Engineer: The target is a DUF1805 domain-containing protein from Candidatus Bathyarchaeota archaeon.

Target sequence: MFEIDKFHIKGKSFQGVKVTLPDLPPLILIKGDRGFVMCGYLNLEVAEKLEATAAIVSGVNNFDDVLNAKIKSATTKANELGLEPGKVVKEVIENLNY

Starting binder, a nanobody (both chains are numbered sequentially): QVQLQESGGGLVQAGGSLRLSCAGSGRTSSINYMAWFRQAPGKEREFVSSIILSSGSTVYRDSVKGRFTIARDNAANAVYLQMNSLKPEDTAVYYCAAIDLRRAETYWGQGTQVTVSS

Backbone model:
């Protein structure tokens, strides 16, 4: 099963994607125009090599968990936009949109 | 598992220069990039600059581009931040960070104070 939702944060629109996995935490991310925040399945080394704007969170089971989570790590491009380690996603995710 | 020690902070007049150093020890072979962050009193910590250790590729926040230069010395397990044309708004505690992207871990130094007087 998968779930696709739309969120509005500070007047900007974001999309969430969640895929349930057998006996495992879900694969879950929230994307904006310029990048995304994703659960611990994300390979940040690959994302950095691809020059992605990406941040990782852990311990998340739904979209609210992602939004309330603190960023664990991020690519260098994500840091440039303020998606930095220790920041709460919902407070900085607006920077992923124009 | 990674320990970072910063140095080079201090008091400087506007227009002046400082060079910050950050030496890493411990399990540094897993570190993908190192970065400088800063936190002014009453403000949130903010990204300043980063360097990818394997390639030397750099990123800077817009407000420091052209004034600050990050450099690495992989043999010394160290990074440096050369800060030129300093402004009072650059006053902050500067933190070195080392990022292990595979483990999604960030290691922090204790910070070094930079004060820019007018």
């Amino acid at each position: 099963m998968f779930e696709i939702d739309k969120f509005h944060i500070k007047g900007k629109s974001f999309q969430g994607v969640k895929v349930t996995l057998p006996d495992l935490p879900p694969l879950i991310l929230i994307k904006g125009d310029r990048g995304f925040v994703m659960c611990g399945y994300l390979n940040l080394e690959v994302a950095e090599k691809l020059e992605a704007t990406a941040a990782i969170v852990s311990g998340v089971n739904n979209f609210d968990d992602v939004l309330n989570a603190k960023i664990k790590s991020a690519t260098t491009k994500a840091n440039e936009l303020g998606l930095e380690p220790g920041k709460v996603v919902k407070e900085v995710i607006e920077n992923l949109n124009y | 598992q990674v320990q970072l020690q910063e140095s080079g902070g201090g008091l400087v007049q506007a227009g002046g220069s400082l060079r910050l150093s950050c030496a890493g020890s411990g399990r540094t072979s897993s570190i993908n990039y190192m970065a400088w962050f800063r936190q002014a009193p009453g403000k949130e910590r903010e990204f300043v600059s980063s360097i990818i250790l394997s390639s030397g590729s750099t990123v800077y926040r817009d407000s420091v581009k052209g004034r600050f230069t990050i450099a690495r010395d992989n043999a010394a397990n160290a990074v440096y931040l050369q800060m030129n044309s300093l402004k009072p708004e650059d006053t902050a505690v500067y933190y070195c960070a080392a990022i292990d992207l595979r483990r999604a871990e960030t290691y922090w130094g204790q910070g070094t104070q930079v004060t820019v007087s007018s």

Every structure and every effect discussed here is computed by a structure prediction model, and no experiment has confirmed any of it.

Engineer: The first round is Y33M. Y33 sits in CDR1, where its side chain hydrogen-bonds to the backbone of the target's A74 and to N79, and also rests against T76. Does predicted binding survive Y33M intact?

Analyst: No, it is predicted to weaken, so the starting design remains the running best. The model gives no pose for M33 that can be trusted, so its new contacts are unknown. Methionine has no hydroxyl and cannot replace tyrosine's hydrogen bonds, which may be part of the loss.

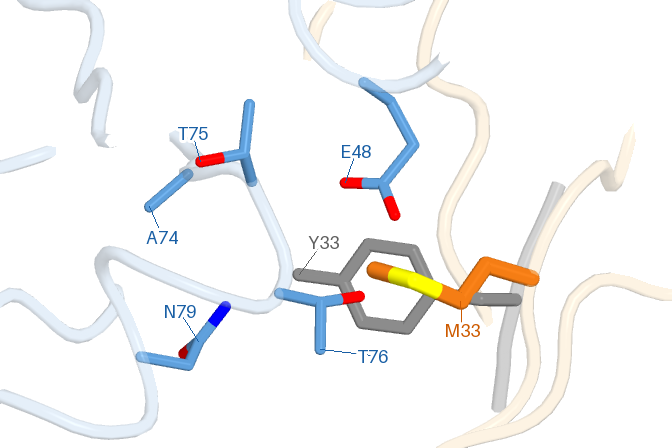
Y33M on the starting design, with the old side chain in gray, the new one in orange and target residues E48, A74, T75, T76 and N79 in blue. Here and below, any dashes link polar atoms that lie close in one sampled model; a bond that most other predictions lack is treated as absent in the text.

Engineer: The next round tries Y33Q on the same starting design, so the same contacts with A74, T76 and N79 are at stake. Evaluate the effect of Y33Q on the predicted affinity of the binder for the target.

Analyst: Predicted affinity decreases, and the running best is unchanged. Again there is no reliable pose to read. Glutamine is polar and can hydrogen-bond, so polarity alone does not seem to make up for the lost tyrosine. The contacts cannot take the explanation further.

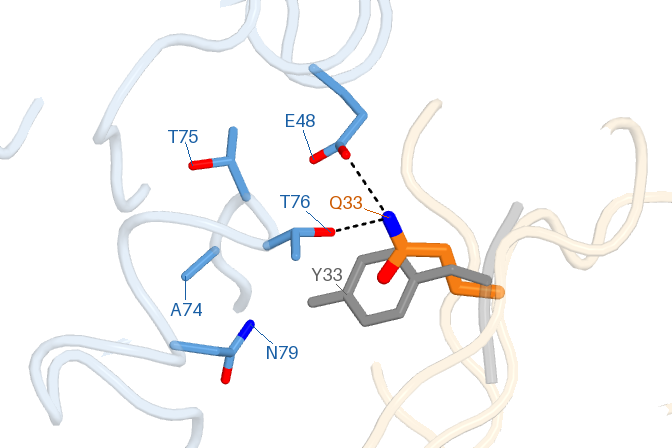
Y33Q on the starting design, shown with target residues E48, A74, T75, T76 and N79.

Engineer: Now a charged side chain at that position, still on the starting design: Y33R replaces the tyrosine that meets A74, T76 and N79. What happens to predicted affinity for the target when Y33R is introduced into the binder?

Analyst: Predicted affinity holds steady, with no gain to carry forward. R33 keeps the hydrogen bonds to the backbone of A74 and to N79, stays against T76, and adds a hydrogen bond to T76 and a salt bridge with E48. Positive charge suits an acidic glutamate, but here the extra pairing seems only to offset whatever is lost with the tyrosine.

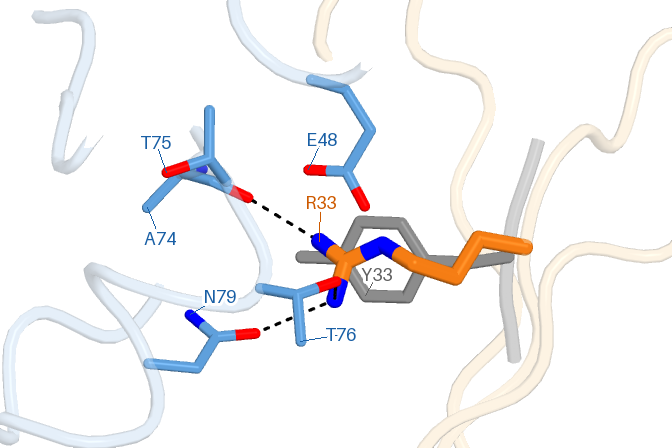
Y33R on the starting design, shown with target residues E48, A74, T75, T76 and N79.

Engineer: Y33T is next, a much smaller replacement for the same tyrosine and its contacts with A74, T76 and N79. Does predicted binding survive Y33T intact?

Analyst: Yes, it is predicted to stay about as strong, and the running best stays as it was. T33 makes only a slight contact with E48. Elsewhere, the binder's R45 gains a salt bridge with E84, while F37 loses P85, F47 loses E84, and T106 loses its hydrogen bond to the backbone of K72. The new salt bridge may offset some of these losses. The result also suggests that tyrosine's own contacts are not indispensable.

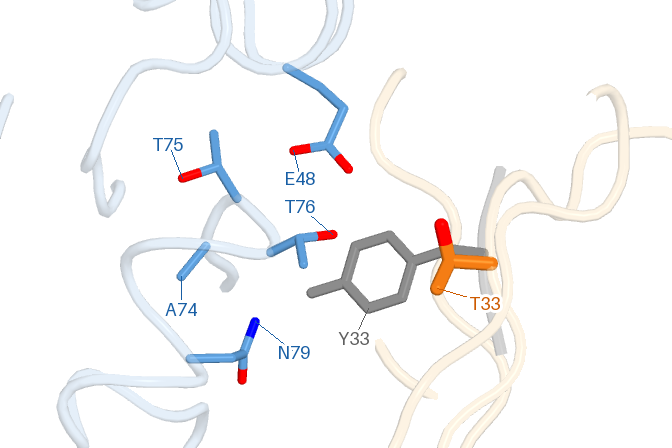
Y33T on the starting design, shown with target residues E48, A74, T75, T76 and N79.

Engineer: The next round moves to CDR2 with S50G. In the starting design, S50 has only a light contact with the target's T76. Evaluate the effect of S50G on the predicted affinity of the binder for the target.

Analyst: Predicted affinity decreases by a large margin, and the replacement is dropped. There is no dependable pose for G50. Glycine removes a small polar side chain, but so light a contact does not explain so large a fall.

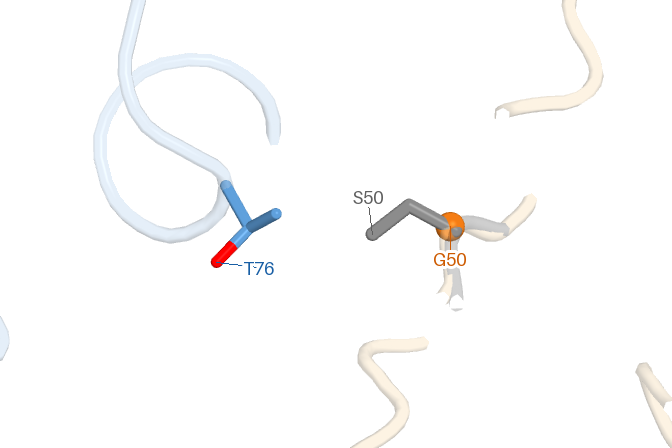
S50G, with the variant laid onto the earlier design's pose beside target residue T76.

Engineer: Back in CDR1, N32S replaces an asparagine that hydrogen-bonds to the target's E45. What happens to predicted affinity for the target when N32S is introduced into the binder?

Analyst: Predicted affinity rises, and N32S is carried forward as the new running best. S32 has no lasting contact with the target, so the contacts do not explain the gain. At most, they suggest that the hydrogen bond to E45 was worth little in this setting.

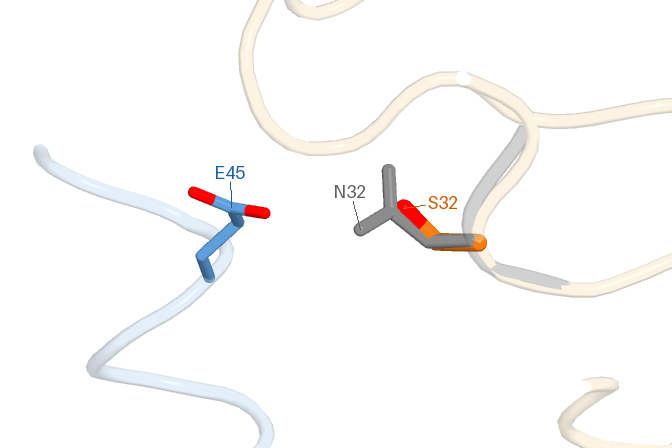
N32S on the starting design, shown with target residue E45.

Engineer: With S32 in place, Y33M comes up again. Y33 still hydrogen-bonds to the backbone of A74 and to N79, and still rests against T76. Does predicted binding survive Y33M intact in this background?

Analyst: No, it is predicted to weaken greatly, and Y33 stays. As before, M33 has no pose worth interpreting. The missing hydroxyl remains a possible reason, since methionine cannot restore the hydrogen bonds.

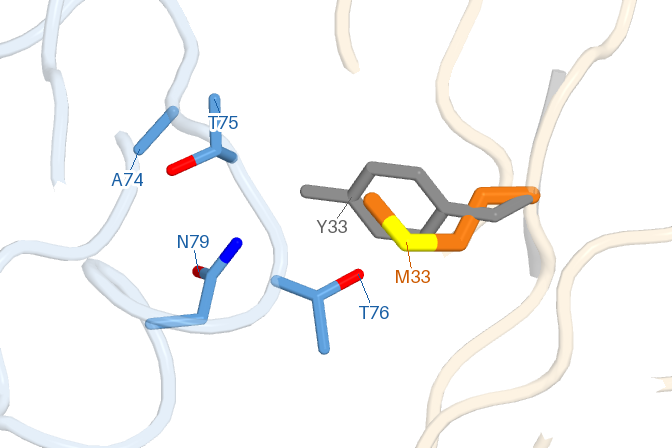
Y33M on the design carrying N32S, shown with target residues A74, T75, T76 and N79.

Engineer: Next is CDR3. L101 lies against the target's L44, E45 and E48, and L101V makes it shorter. Evaluate the effect of L101V on the predicted affinity of the binder for the target.

Analyst: Predicted affinity decreases sharply, so L101 is kept. The model does not settle on a credible pose for V101. Valine is nonpolar too, so the likelier problem is size: it may be too small to fill leucine's place beside L44.

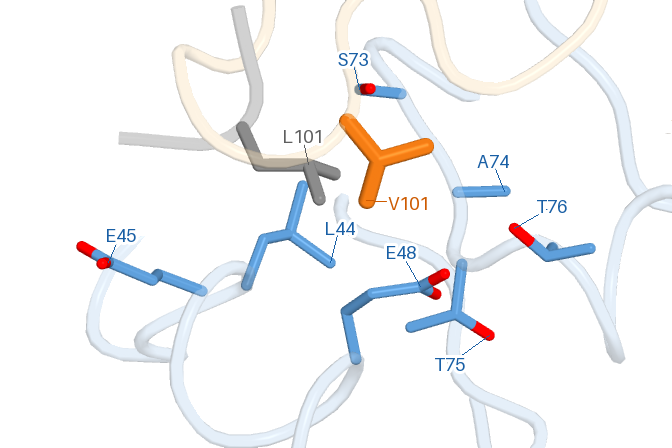
L101V on the design carrying N32S, shown with target residues L44, E45, E48, S73, A74, T75 and T76.

Engineer: Y33F keeps the aromatic ring and removes only the hydroxyl from the residue that meets A74, T76 and N79. What happens to predicted affinity for the target when Y33F is introduced into the binder?

Analyst: Predicted affinity falls a long way, and the running best keeps its tyrosine. F33 has no trustworthy pose either. Since the ring is retained, the result hints that the hydroxyl matters in this background, though without a pose that stays an inference.

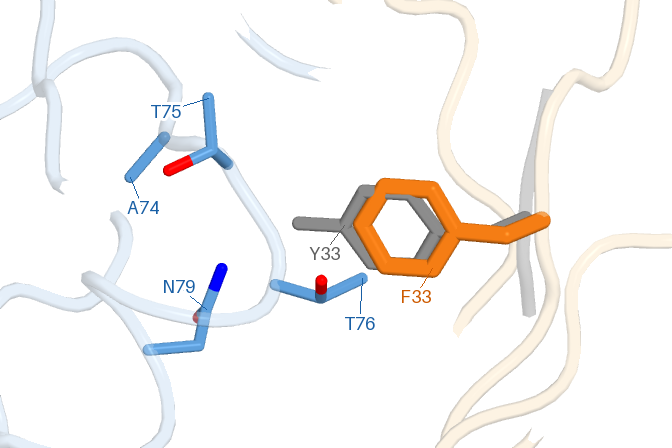
Y33F on the design carrying N32S, shown with target residues A74, T75, T76 and N79.

Engineer: I52G is the next round. I52, in CDR2, rests against the target's E48. Does predicted binding survive I52G intact?

Analyst: No, it is predicted to weaken, and I52 stays. G52 has no stable contact with the target, and the binder's F37 also loses its contact with P85. The likely cost is the bulk of isoleucine, which glycine cannot supply.

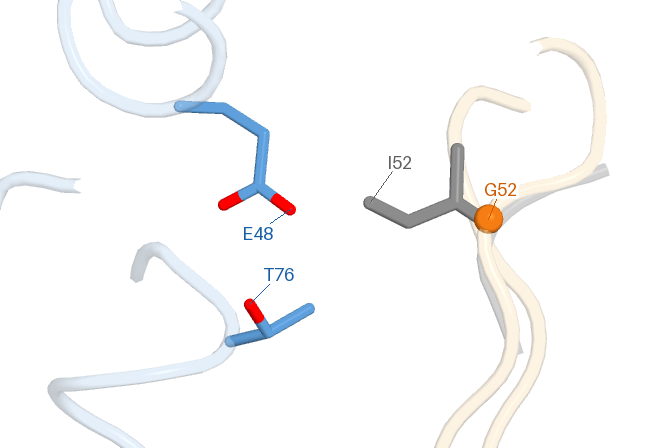
I52G on the design carrying N32S, shown with target residues E48 and T76.

Engineer: R103F swaps a positive charge for an aromatic ring in CDR3. R103 has only a glancing contact with the target's K72. Evaluate the effect of R103F on the predicted affinity of the binder for the target.

Analyst: There is no discernible effect on predicted affinity, and the running best is unchanged. F103 touches K72 just as lightly. A side chain with so little contact probably contributes little, whether charged or aromatic.

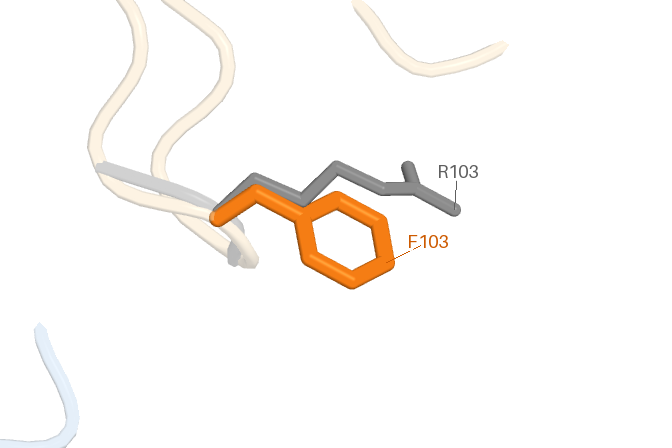
R103F on the design carrying N32S, with no target residue close enough to be drawn.

Engineer: V59G returns to CDR2, where V59 lies against the target's E80. What happens to predicted affinity for the target when V59G is introduced into the binder?

Analyst: Predicted affinity rises, and the running best now carries N32S + V59G. G59 has only a faint contact with E80, and the binder's A104 no longer rests against I56. With fewer contacts, the gain is not explained by what is touched. One possible reason is that nonpolar valine was a poor partner for a charged glutamate.

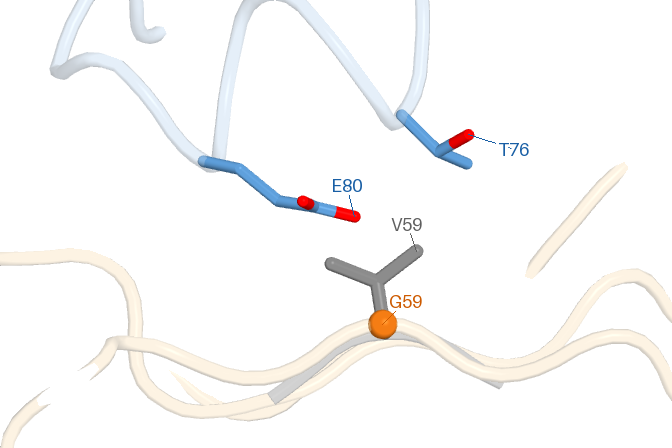
V59G on the design carrying N32S, shown with target residues T76 and E80.

Engineer: T106F puts a large aromatic side chain into CDR3. In the running best, T106 only lightly touches the target's K72 and P85. Does predicted binding survive T106F intact?

Analyst: No, it is predicted to weaken severely, so T106 stays. The model offers no pose for F106 that can be relied on. Phenylalanine is much larger than threonine, and there may be no room for it here.

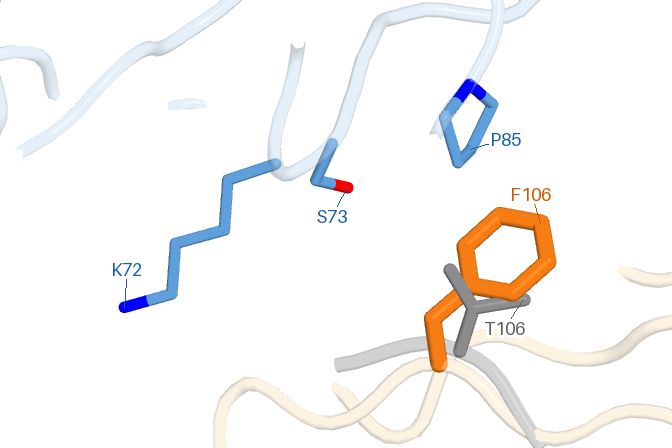
T106F, with the variant laid onto the earlier design's pose beside target residues K72, S73 and P85.

Engineer: L101G removes the whole side chain that meets the target's L44, E45 and E48. Evaluate the effect of L101G on the predicted affinity of the binder for the target.

Analyst: Predicted affinity decreases heavily, and L101 is retained. G101 keeps only light contacts with N43, L44 and E45, and the binder's R102 no longer rests against E45. Y33 gains contact with A74 and T75, and S50 with T76, yet these do not compensate. As with valine, the loss of nonpolar bulk is the probable reason.

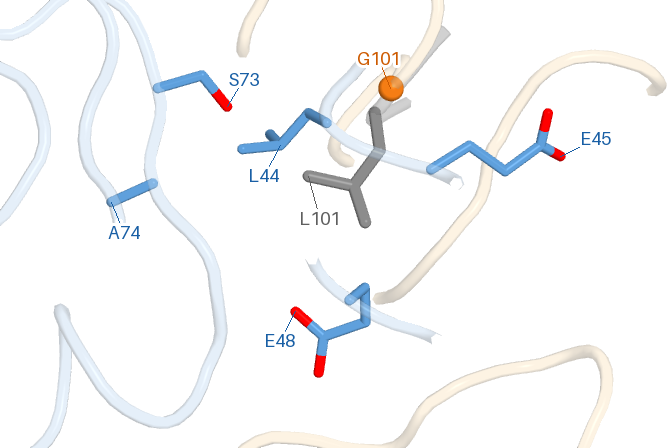
L101G on the design carrying N32S + V59G, shown with target residues L44, E45, E48, S73 and A74.

Engineer: T106H tries a polar ring where T106 lightly touches K72 and P85. What happens to predicted affinity for the target when T106H is introduced into the binder?

Analyst: Predicted affinity falls far, and the running best does not change. H106 does rest firmly against P85, so more contact at this spot is not the same as a better interface. Histidine, like phenylalanine, is larger than threonine, so size is the simplest shared explanation.

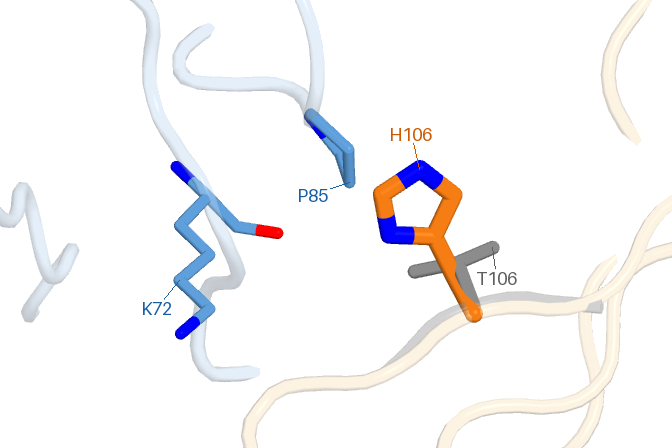
T106H on the design carrying N32S + V59G, shown with target residues K72 and P85.

Engineer: A104G removes just a methyl group from CDR3. A104 rests against the target's K72 in the running best. Does predicted binding survive A104G intact?

Analyst: No, it is predicted to weaken badly, and A104 stays. G104 only brushes I56, K72 and S73. Y33 gains contact with T75, but I52 loses its contact with E48. Even alanine's small nonpolar side chain seems to matter here, perhaps along with the change at I52.

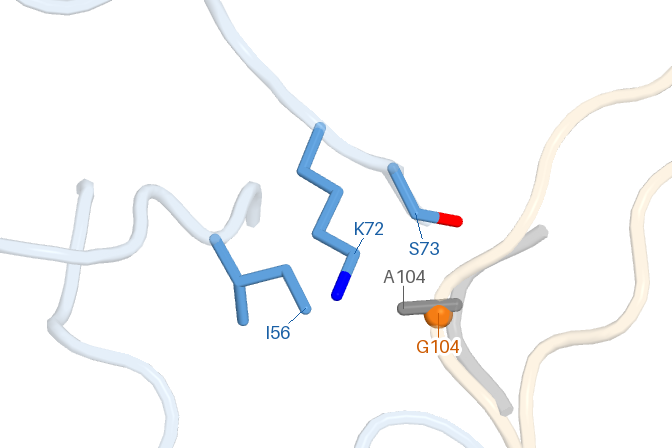
A104G on the design carrying N32S + V59G, shown with target residues I56, K72 and S73.

Engineer: Y33M is tried on the design carrying N32S + V59G. Y33 still hydrogen-bonds to the backbone of A74 and to N79, and rests against T76. Evaluate the effect of Y33M on the predicted affinity of the binder for the target.

Analyst: Predicted affinity increases, and Y33M joins the running best. M33 has only light contacts with E48, A74, T75 and T76. The backbone of the binder's Y60 gains a hydrogen bond to E80, and A104 regains I56, while R102 no longer rests against E45. Those two gains may help. Y33M fared far worse with N32S alone, so its effect appears to depend on V59G, though the contacts do not show how.

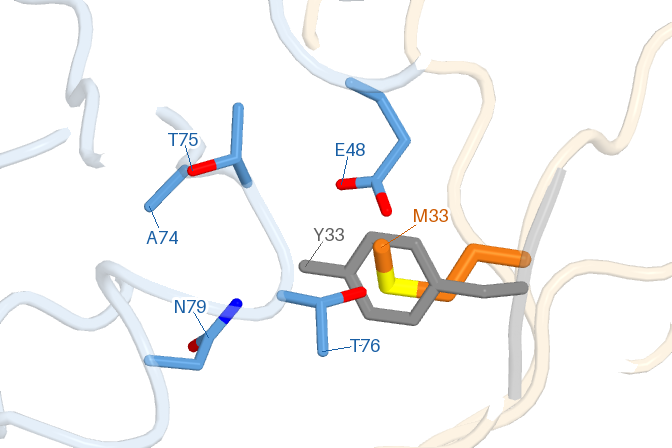
Y33M on the design carrying N32S + V59G, shown with target residues E48, A74, T75, T76 and N79.

Engineer: Which design is best overall, and how does it compare with the start?

Analyst: It is the one carrying N32S + V59G + Y33M, predicted to be far better than the starting design.

Final sequence: QVQLQESGGGLVQAGGSLRLSCAGSGRTSSISMMAWFRQAPGKEREFVSSIILSSGSTGYRDSVKGRFTIARDNAANAVYLQMNSLKPEDTAVYYCAAIDLRRAETYWGQGTQVTVSS

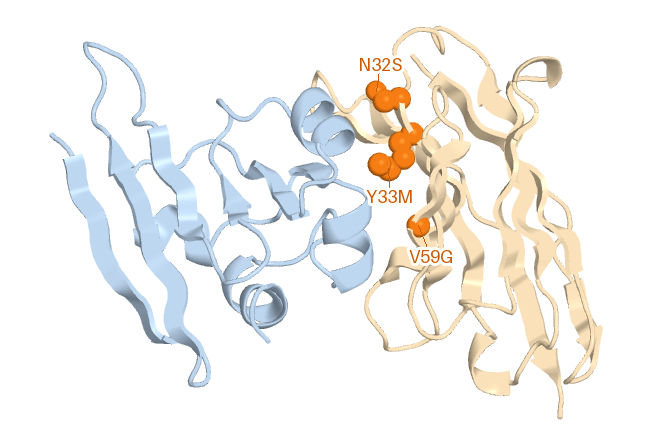
The whole final complex, with the target in pale blue, the binder in pale orange and the side chains that differ from the start, at positions 32, 33 and 59, as orange spheres.

Engineer: What does this target want from a binder?

Analyst: The predictions favor a nonpolar core in CDR3. Position 101 needs leucine's bulk against L44, E45 and E48, since both valine and glycine cost a great deal. Position 104 favors alanine, against I56 and K72, over glycine. Position 106 favors small threonine, and large rings such as phenylalanine and histidine are best avoided there.

In CDR2, the predictions favor isoleucine at 52, against E48, and serine at 50, although the contacts do not explain why serine matters so much. Glycine is favored over valine at 59, beside E80.

Engineer: And CDR1 and the framework?

Analyst: At 32, serine is favored over asparagine despite losing a hydrogen bond. Position 33 depends on its surroundings: methionine is favored only once S32 and G59 are both present, while phenylalanine, which did badly with S32 alone, is untested in that final setting.

In the framework, F37 lies against E84 and P85, and F47 against N79, E80 and E84. The backbones of R45, F47 and Y60 hydrogen-bond to K87, E84 and E80 respectively. None of these residues was varied, so their importance is inferred from contacts alone.

Engineer: Is charge worth pursuing?

Analyst: With caution. This face of the target is rich in glutamates, so positive side chains should suit it, and R102 forms a salt bridge with E45 in the final model. Yet the salt bridge from R33 to E48 brought no predicted gain. The binder's E44 sits near K87 but also near the like-charged E91, a possible weakness that remains untested. Overall, the predictions favor side chains that fit over simply adding contacts.